Interviewer: The target is an Aspergillus beta/gamma crystallin 'Greek key' domain-containing protein: MVRLAHAFVSLLGLSPFAMAQTIPQVTLWKDMYYEGDSVQVPADNHCHALSEFQPDLTRQVSSIQIPDGIQCYLTEWECLGIIDDADTKIIGSPGISSLYNVDFNNKLVNIACLTPA

The starting binder is a nanobody: QVQLQQSGGGLVQAGGSLRLSCAASGRTSSIFVMGWFRQAPGKEREFVGGILWNGDYTTYADSVRGRFTISRDDAKATVYLQMNSLKPEDTAVYYCATRYIPDDVQYGDLESIWGQGTQVTVSS

Co-folded model of the target and the binder:
């Protein structure tokens, strides 16, 4: 129990290093109300195609969980490519339990999630 | 609430360079993305490139990739389009546009604001 840091095996569960800053993760769910297959996407200020992840939920996302302070830009087209209407949504914390509520169910192809500045 | 003012543009010979500027004013903290578009006479408006407002992520249309570069100056709330190796087919009116987040919405559509347009003419 030296040093106060006490580097015991329980480091495996709740390591002090796990308390370091990590990139927040947004969870994409296949089904409404946070059910079914899911995938995590980093809120790293970059645009990601859903096809980059496993499982590939391209055009299969029905609900999204978003950590506090994060906002996500959702599109069914190229990232940043379409600034015109209807094909993009913004969703903030805590996310949305049904993408039907914004007429975007099963439309998500590219997502960009931004951390606070 | 957000306003965009464009500057730059003009006449340049093929192979030349121009830099366009798009300065945002008003509630610039609500800006999410900034994009560049262009429209040649008789053609539909097309996407040129874009940048996440709070990130370093940029993307470009295939027709300009490697020749055009988008950068930003956070202190001036300004985005630039550096256009190099210009070709006559780059002749168009160039627009900057932004999408921003309205206050107090958890989710919904983004609002779009457009700059006034800047003519770029590339002569052979």
């Amino acid at each position: 129990m030296v040093r106060l840091a006490h580097a015991f095996v329980s480091l495996l569960g709740l390591s002090p290093f796990a308390m370091a800053q990590t990139i927040p993760q947004v969870t994409l769910w296949k089904d409404m109300y946070y059910e079914g297959d899911s995938v995590q996407v980093p809120a790293d200020n970059h645009c990601h195609a859903l096809s980059e992840f496993q499982p590939d939920l391209t055009r299969q996302v029905s609900s999204i969980q978003i950590p506090d302070g994060i906002q996500c830009y959702l599109t069914e087209w190229e990232c940043l490519g379409i600034i015109d209407d209807a094909d993009t949504k913004i969703i903030g914390s805590p996310g949305i339990s049904s993408l039907y509520n914004v007429d975007f169910n099963n439309k998500l192809v590219n997502i960009a999630c931004l951390t606070p500045a | 609430q957000v306003q965009l003012q464009q500057s730059g543009g003009g006449l340049v010979q093929a192979g030349g360079s121009l830099r366009l500027s798009c300065a945002a004013s008003g509630r610039t903290s609500s800006i999410f993305v900034m994009g560049w578009f262009r429209q040649a006479p008789g053609k539909e408006r097309e996407f040129v490139g874009g940048i996440l407002w709070n990130g370093d992520y940029t993307t470009y249309a295939d027709s300009v990739r490697g020749r055009f570069t988008i950068s930003r100056d956070d202190a001036k709330a300004t985005v630039y389009l550096q256009m190099n190796s210009l070709k006559p087919e780059d002749t168009a009116v160039y627009y900057c546009a932004t999408r921003y987040i309205p206050d107090d919405v958890q989710y919904g559509d983004l609002e779009s604001i457009w700059g006034q347009g800047t003519q770029v003419t590339v002569s052979s």

Where do they meet?

Designer: All structures and binding effects here are predicted rather than measured. Numbering runs sequentially along each chain, without an antibody scheme. The binder's CDR2 covers target loop residues H46, C47 and L80, while CDR1 rests against target strand residues Y73, I90 and L114. CDR3 pairs with the target backbone at I90 and G92 and, along with the framework, reaches target I83.

Interviewer: Call the best design so far the reference. What does G55T do?

Designer: Predicted affinity rises, and this mutant becomes the reference. Glycine in CDR2 only grazes target N45, whereas threonine has a side chain to settle against it. Nearby, binder Y57 gains a hydrogen bond to the target's C47 backbone, which may also help.

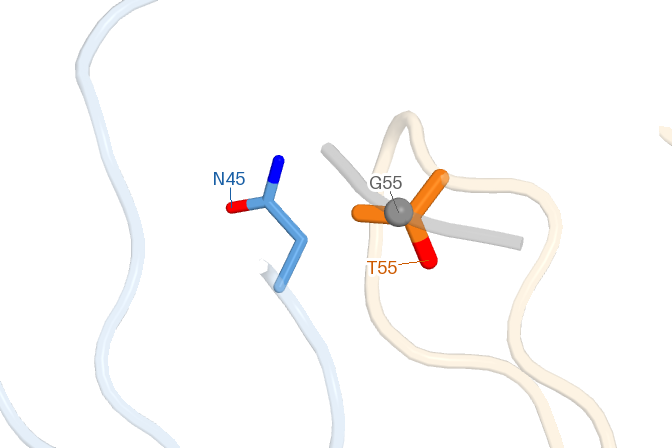
G55T beside target N45, with the old residue gray, the new one orange and target residues blue. Here and below, any dashes link polar atoms that lie close in one sampled model; the text goes by what most predictions agree on, which may be fewer bonds.

Interviewer: And L52E, in the same loop?

Designer: Predicted affinity falls. Leucine nestles among target H46, L80 and A112. Glutamate hydrogen-bonds to target H46 and the C47 backbone but gives up L80 and A112, suggesting that polar bonds cannot repay the lost hydrophobic packing.

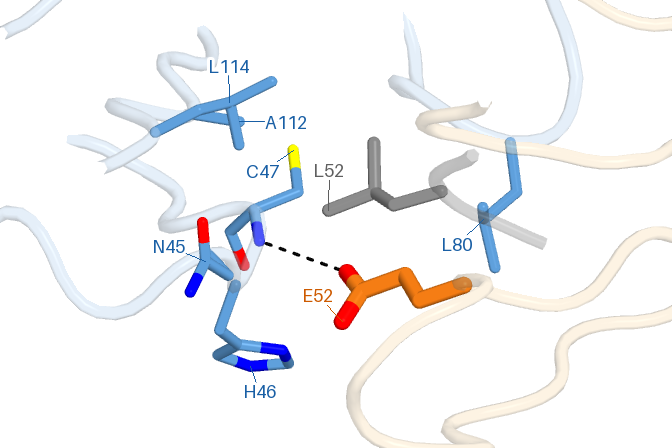
L52E with target H46, C47, L80 and A112.

Interviewer: What about L52Q with A97F?

Designer: The pair lowers predicted affinity. Of leucine's target partners, glutamine keeps only L80. In CDR3, alanine's contact with target I83 gives way to phenylalanine skimming I82, and the binder shifts position. Either substitution could be responsible.

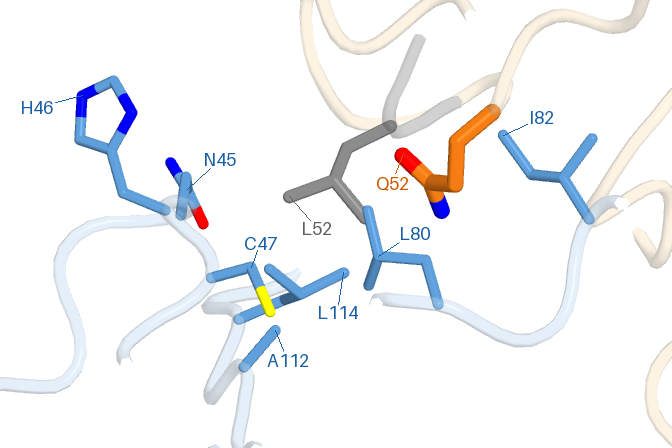
L52Q with target H46, L80 and A112.

Interviewer: How do T98W and S112Y fare in CDR3?

Designer: Predicted affinity drops. Threonine is marginal to target I83, and tryptophan finds no stable partner. Tyrosine leans on target D85 but forfeits serine's hydrogen bond to the I83 backbone. Binder R99 also loses its packing there, so a looser hold on target I83 may be the cost.

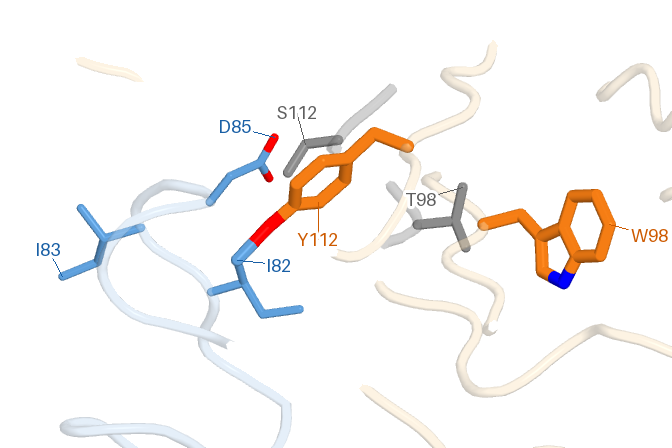
S112Y and T98W with target I82, I83 and D85.

Interviewer: Y107E together with L110F?

Designer: This mutant falls below the reference in predicted affinity. Tyrosine spans hydrophobic target residues I91, I96 and V102, while glutamate retains just I91. Phenylalanine keeps target I90 but trades Y73 for T88 and K89. The backbone bond between binder Q106 and target G92 also disappears, and the blame cannot be divided.

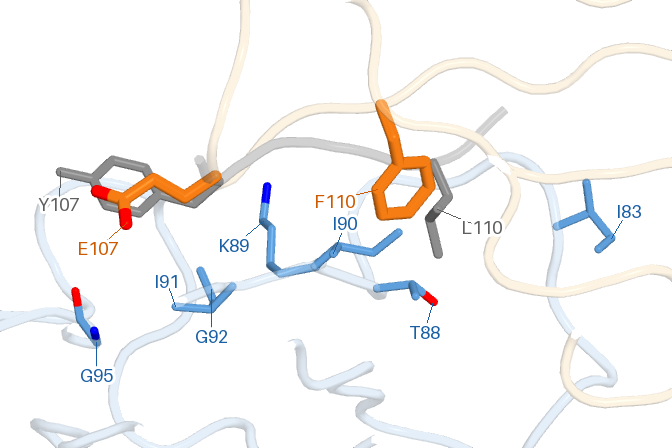
Y107E and L110F with target T88, K89, I90 and I91.

Interviewer: What about T58S with Y107L?

Designer: Again, predicted affinity falls. Binder position 58 only brushes target L80 either way. Leucine keeps target I91 and I96 but misses V102. That loss might matter, although the substitutions are not separated.

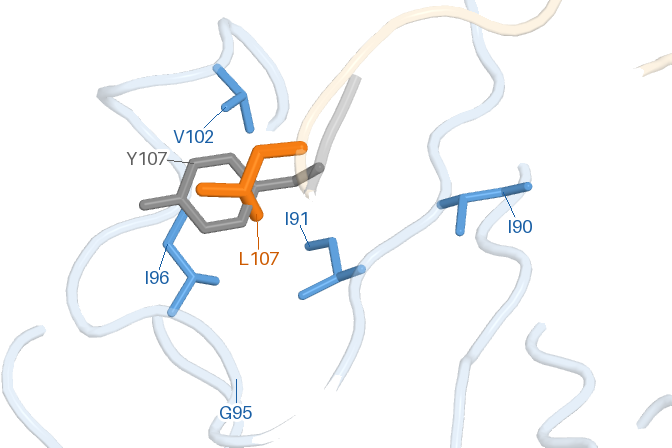
Y107L with target I91, I96 and V102.

Interviewer: And D109E with S112D?

Designer: Modelled affinity declines. Glutamate preserves the salt bridge to target K89, but aspartate at 112 lacks serine's bond to the target's I83 backbone. Binder G108 also loses its backbone bond to target I90, so keeping the charge pair appears insufficient.

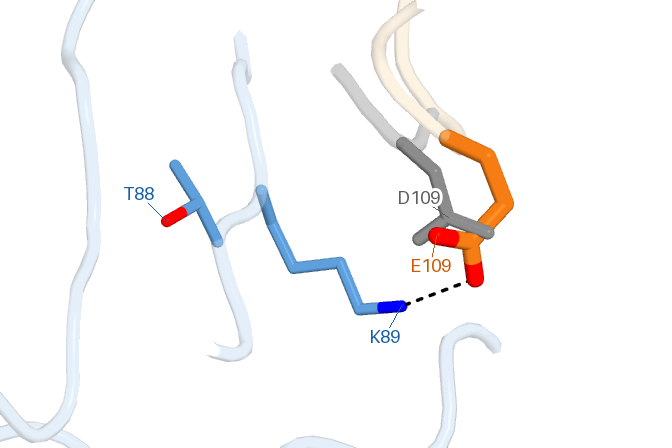
D109E with target T88 and K89.

Interviewer: What happens with R99D and G108I?

Designer: Predicted affinity falls sharply. Aspartate stays against target I83 but exchanges arginine's hydrogen bond to T88 for one to Y73. Isoleucine loses glycine's backbone pairing with target I90, perhaps because a branched residue restricts the loop. The charge reversal could contribute too.

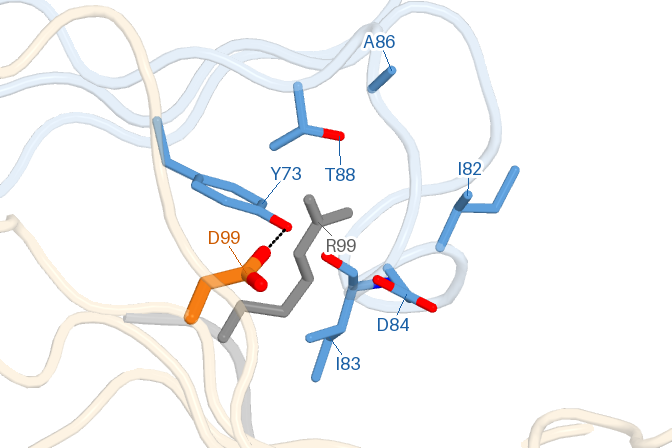
R99D with target Y73, I83 and T88.

Interviewer: Back in CDR2, G50F with L52Q?

Designer: There is a large fall in predicted affinity. In the reference, glycine sits at the edge of target L80 and leucine presses against it. The mutant cannot be placed reliably, so crowding by phenylalanine is only a guess.

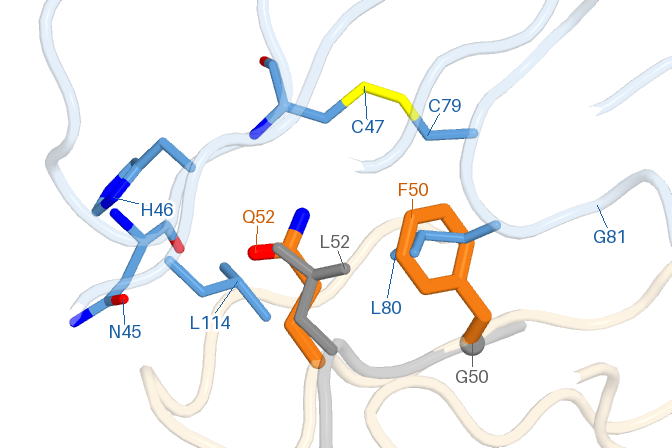
L52Q and G50F laid onto the earlier design's pose, with target H46, C47, L80 and G81.

Interviewer: What does G108K do alone?

Designer: It lowers predicted affinity. Lysine makes no lasting contact, and the backbone bond to target I90 goes, along with binder Q106's to target G92. Glycine probably lets this stretch lie close against the strand.

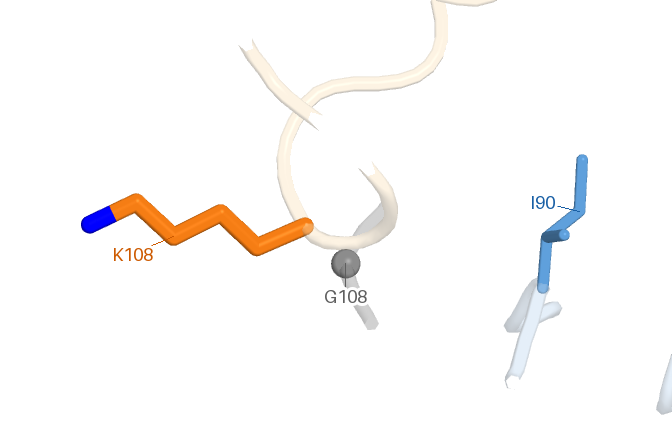
G108K beside target I90.

Interviewer: And Y107K?

Designer: Predicted affinity goes down. Lysine merely skims the target patch around I91 and V102 that tyrosine covers, and binder Q106 loses its backbone bond to target G92. The glutamate mutant loses that bond too, hinting that charge suits this spot poorly.

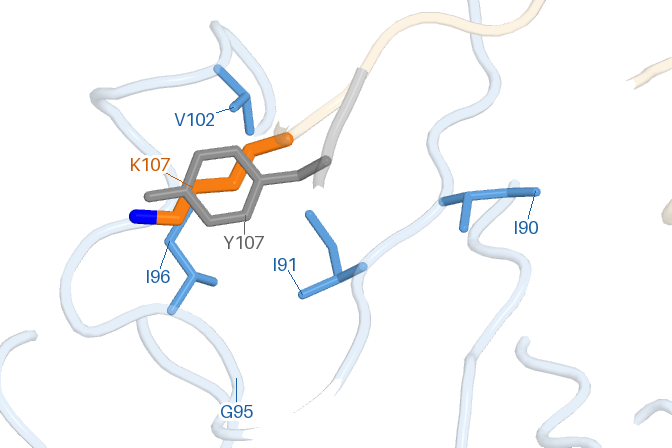
Y107K with target I91, I96 and V102.

Interviewer: How about Y57N?

Designer: Predicted affinity drops steeply. Tyrosine lies across target H46, C47 and L80 and hydrogen-bonds to the C47 backbone. Asparagine hardly reaches them, so the ring's size and reach seem important.

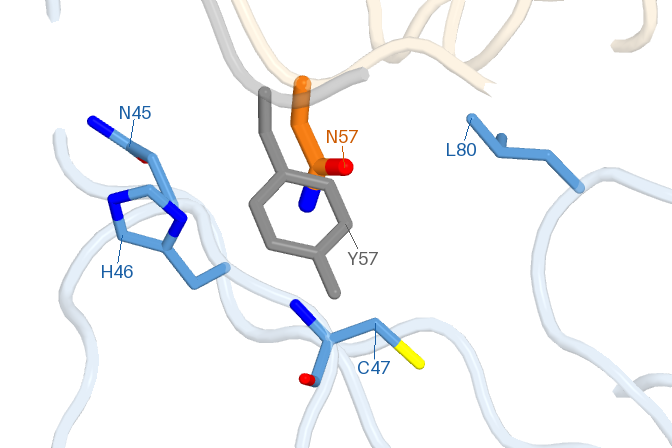
Y57N with target N45, H46, C47 and L80.

Interviewer: What comes of R99Y?

Designer: A fall in predicted affinity. Tyrosine keeps target I83, adds Y73 and I82, and bonds to the I82 and I83 backbone, but arginine's bond to target T88 is gone. The contacts look richer and do not readily explain the result.

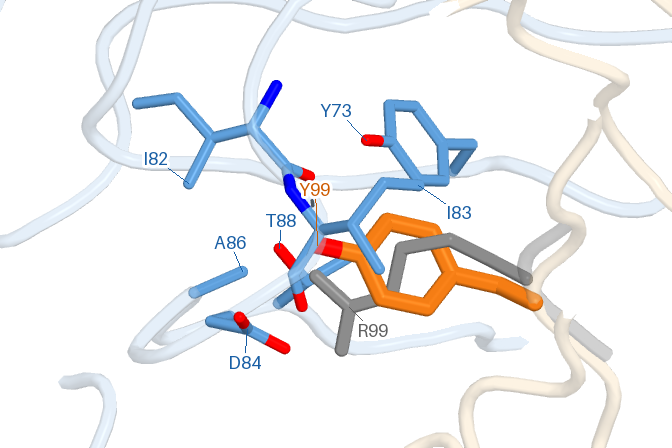
R99Y with target Y73, I82, I83 and T88.

Interviewer: And Y57R?

Designer: Expected affinity falls far below the reference. No dependable binding arrangement emerges, so there are no new contacts to read. Presumably a flexible, charged chain cannot replace the ring against target H46, C47 and L80.

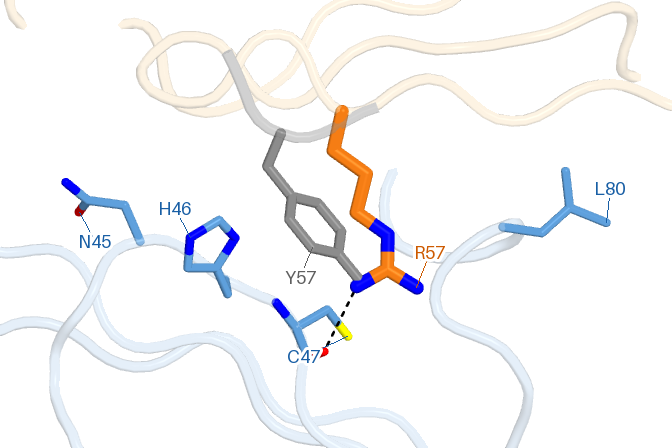
Y57R with target N45, H46, C47 and L80.

Interviewer: How about Y107N?

Designer: Predicted affinity rises greatly, making this mutant, which retains G55T, the reference. Asparagine gives up target V102, keeps I91 and I96, and adds a hydrogen bond to the G92 backbone. Leucine has the same packing partners without that bond, so the small, neutral amide probably helps by engaging the backbone.

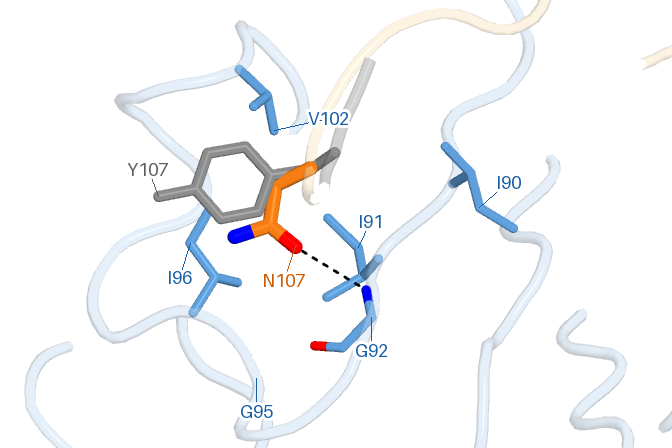
Y107N with target I91, G92, I96 and V102.

Interviewer: What about F32I with Q106R?

Designer: Predicted affinity rises, and both substitutions join the reference. In CDR1, isoleucine keeps target Y73, I90 and L114 while shedding Q71 and C72. Arginine preserves glutamine's bonds to the target backbone at G92 and S93, adds bonds to G92 and G95, and rests against G92. That network is a plausible cause, but neither substitution appears alone.

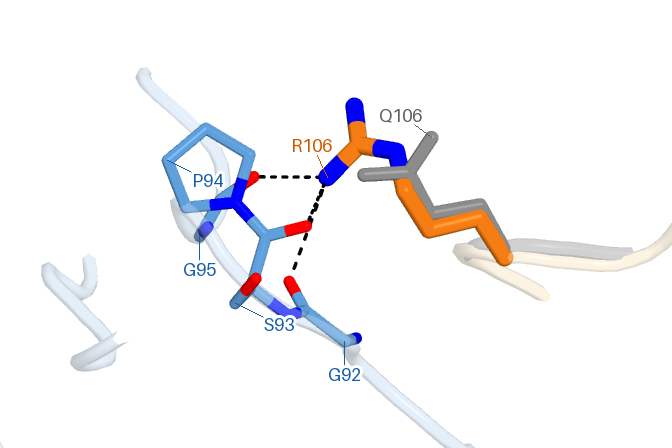
Q106R with target G92, S93, P94 and G95.

Interviewer: And Y57S with N107W?

Designer: Predicted affinity falls a long way. Serine only grazes target H46, abandoning tyrosine's packing and hydrogen bond. Tryptophan spreads over more hydrophobic target surface, including L74, V102 and F104, but loses asparagine's bonds to the G92 and G95 backbone. The other mutants at 57 make the missing tyrosine a likely contributor.

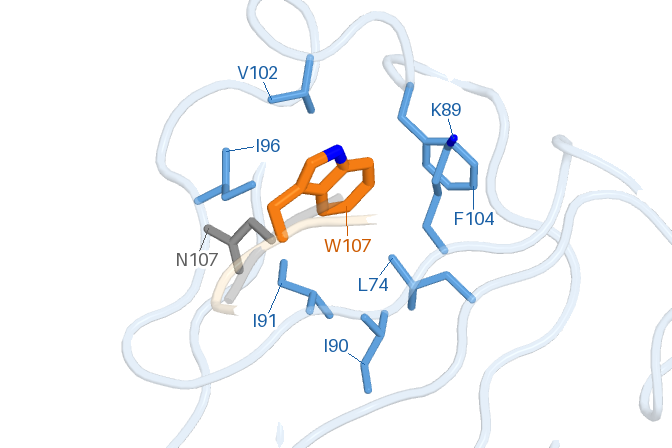
N107W with target L74, I91, I96, V102 and F104.

Interviewer: Which design comes out best overall?

Designer: The one carrying F32I, G55T, Q106R and Y107N. Its predicted affinity is far above the start's, and its interface is modelled with confidence: QVQLQQSGGGLVQAGGSLRLSCAASGRTSSIIVMGWFRQAPGKEREFVGGILWNTDYTTYADSVRGRFTISRDDAKATVYLQMNSLKPEDTAVYYCATRYIPDDVRNGDLESIWGQGTQVTVSS

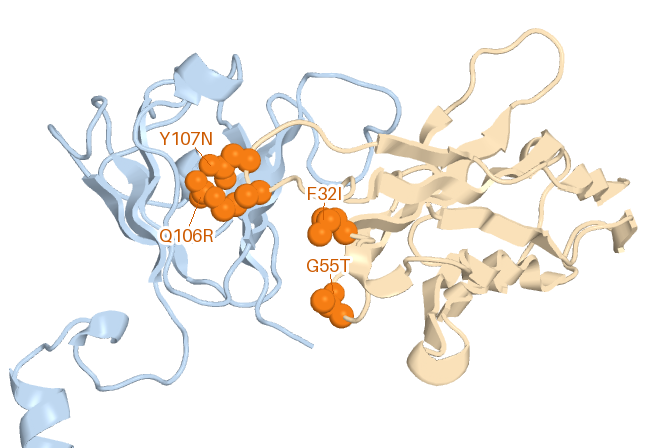
The final complex, with the target pale blue, the binder pale orange and side chains that differ from the start as orange spheres.

Interviewer: So what does this target want from a binder?

Designer: Around target H46, C47 and L80, the predictions favor tyrosine at binder position 57 and hydrophobic leucine at 52, with threonine at 55 meeting target N45. Against target Y73, I90 and L114, binder position 32 can be hydrophobic without being aromatic.

In CDR3, they favor hydrogen bonds to the target backbone between I90 and G95, from binder glycine 108, asparagine 107 and, less certainly, arginine 106. The preferred design also keeps binder R99 bonded to target T88, and binder D109 paired with target K89.

They argue most strongly against replacing binder Y57, and also against charge at 52 or 107 and bulk at 108. Extra contacts alone, as with binder Y99, do not guarantee higher predicted affinity.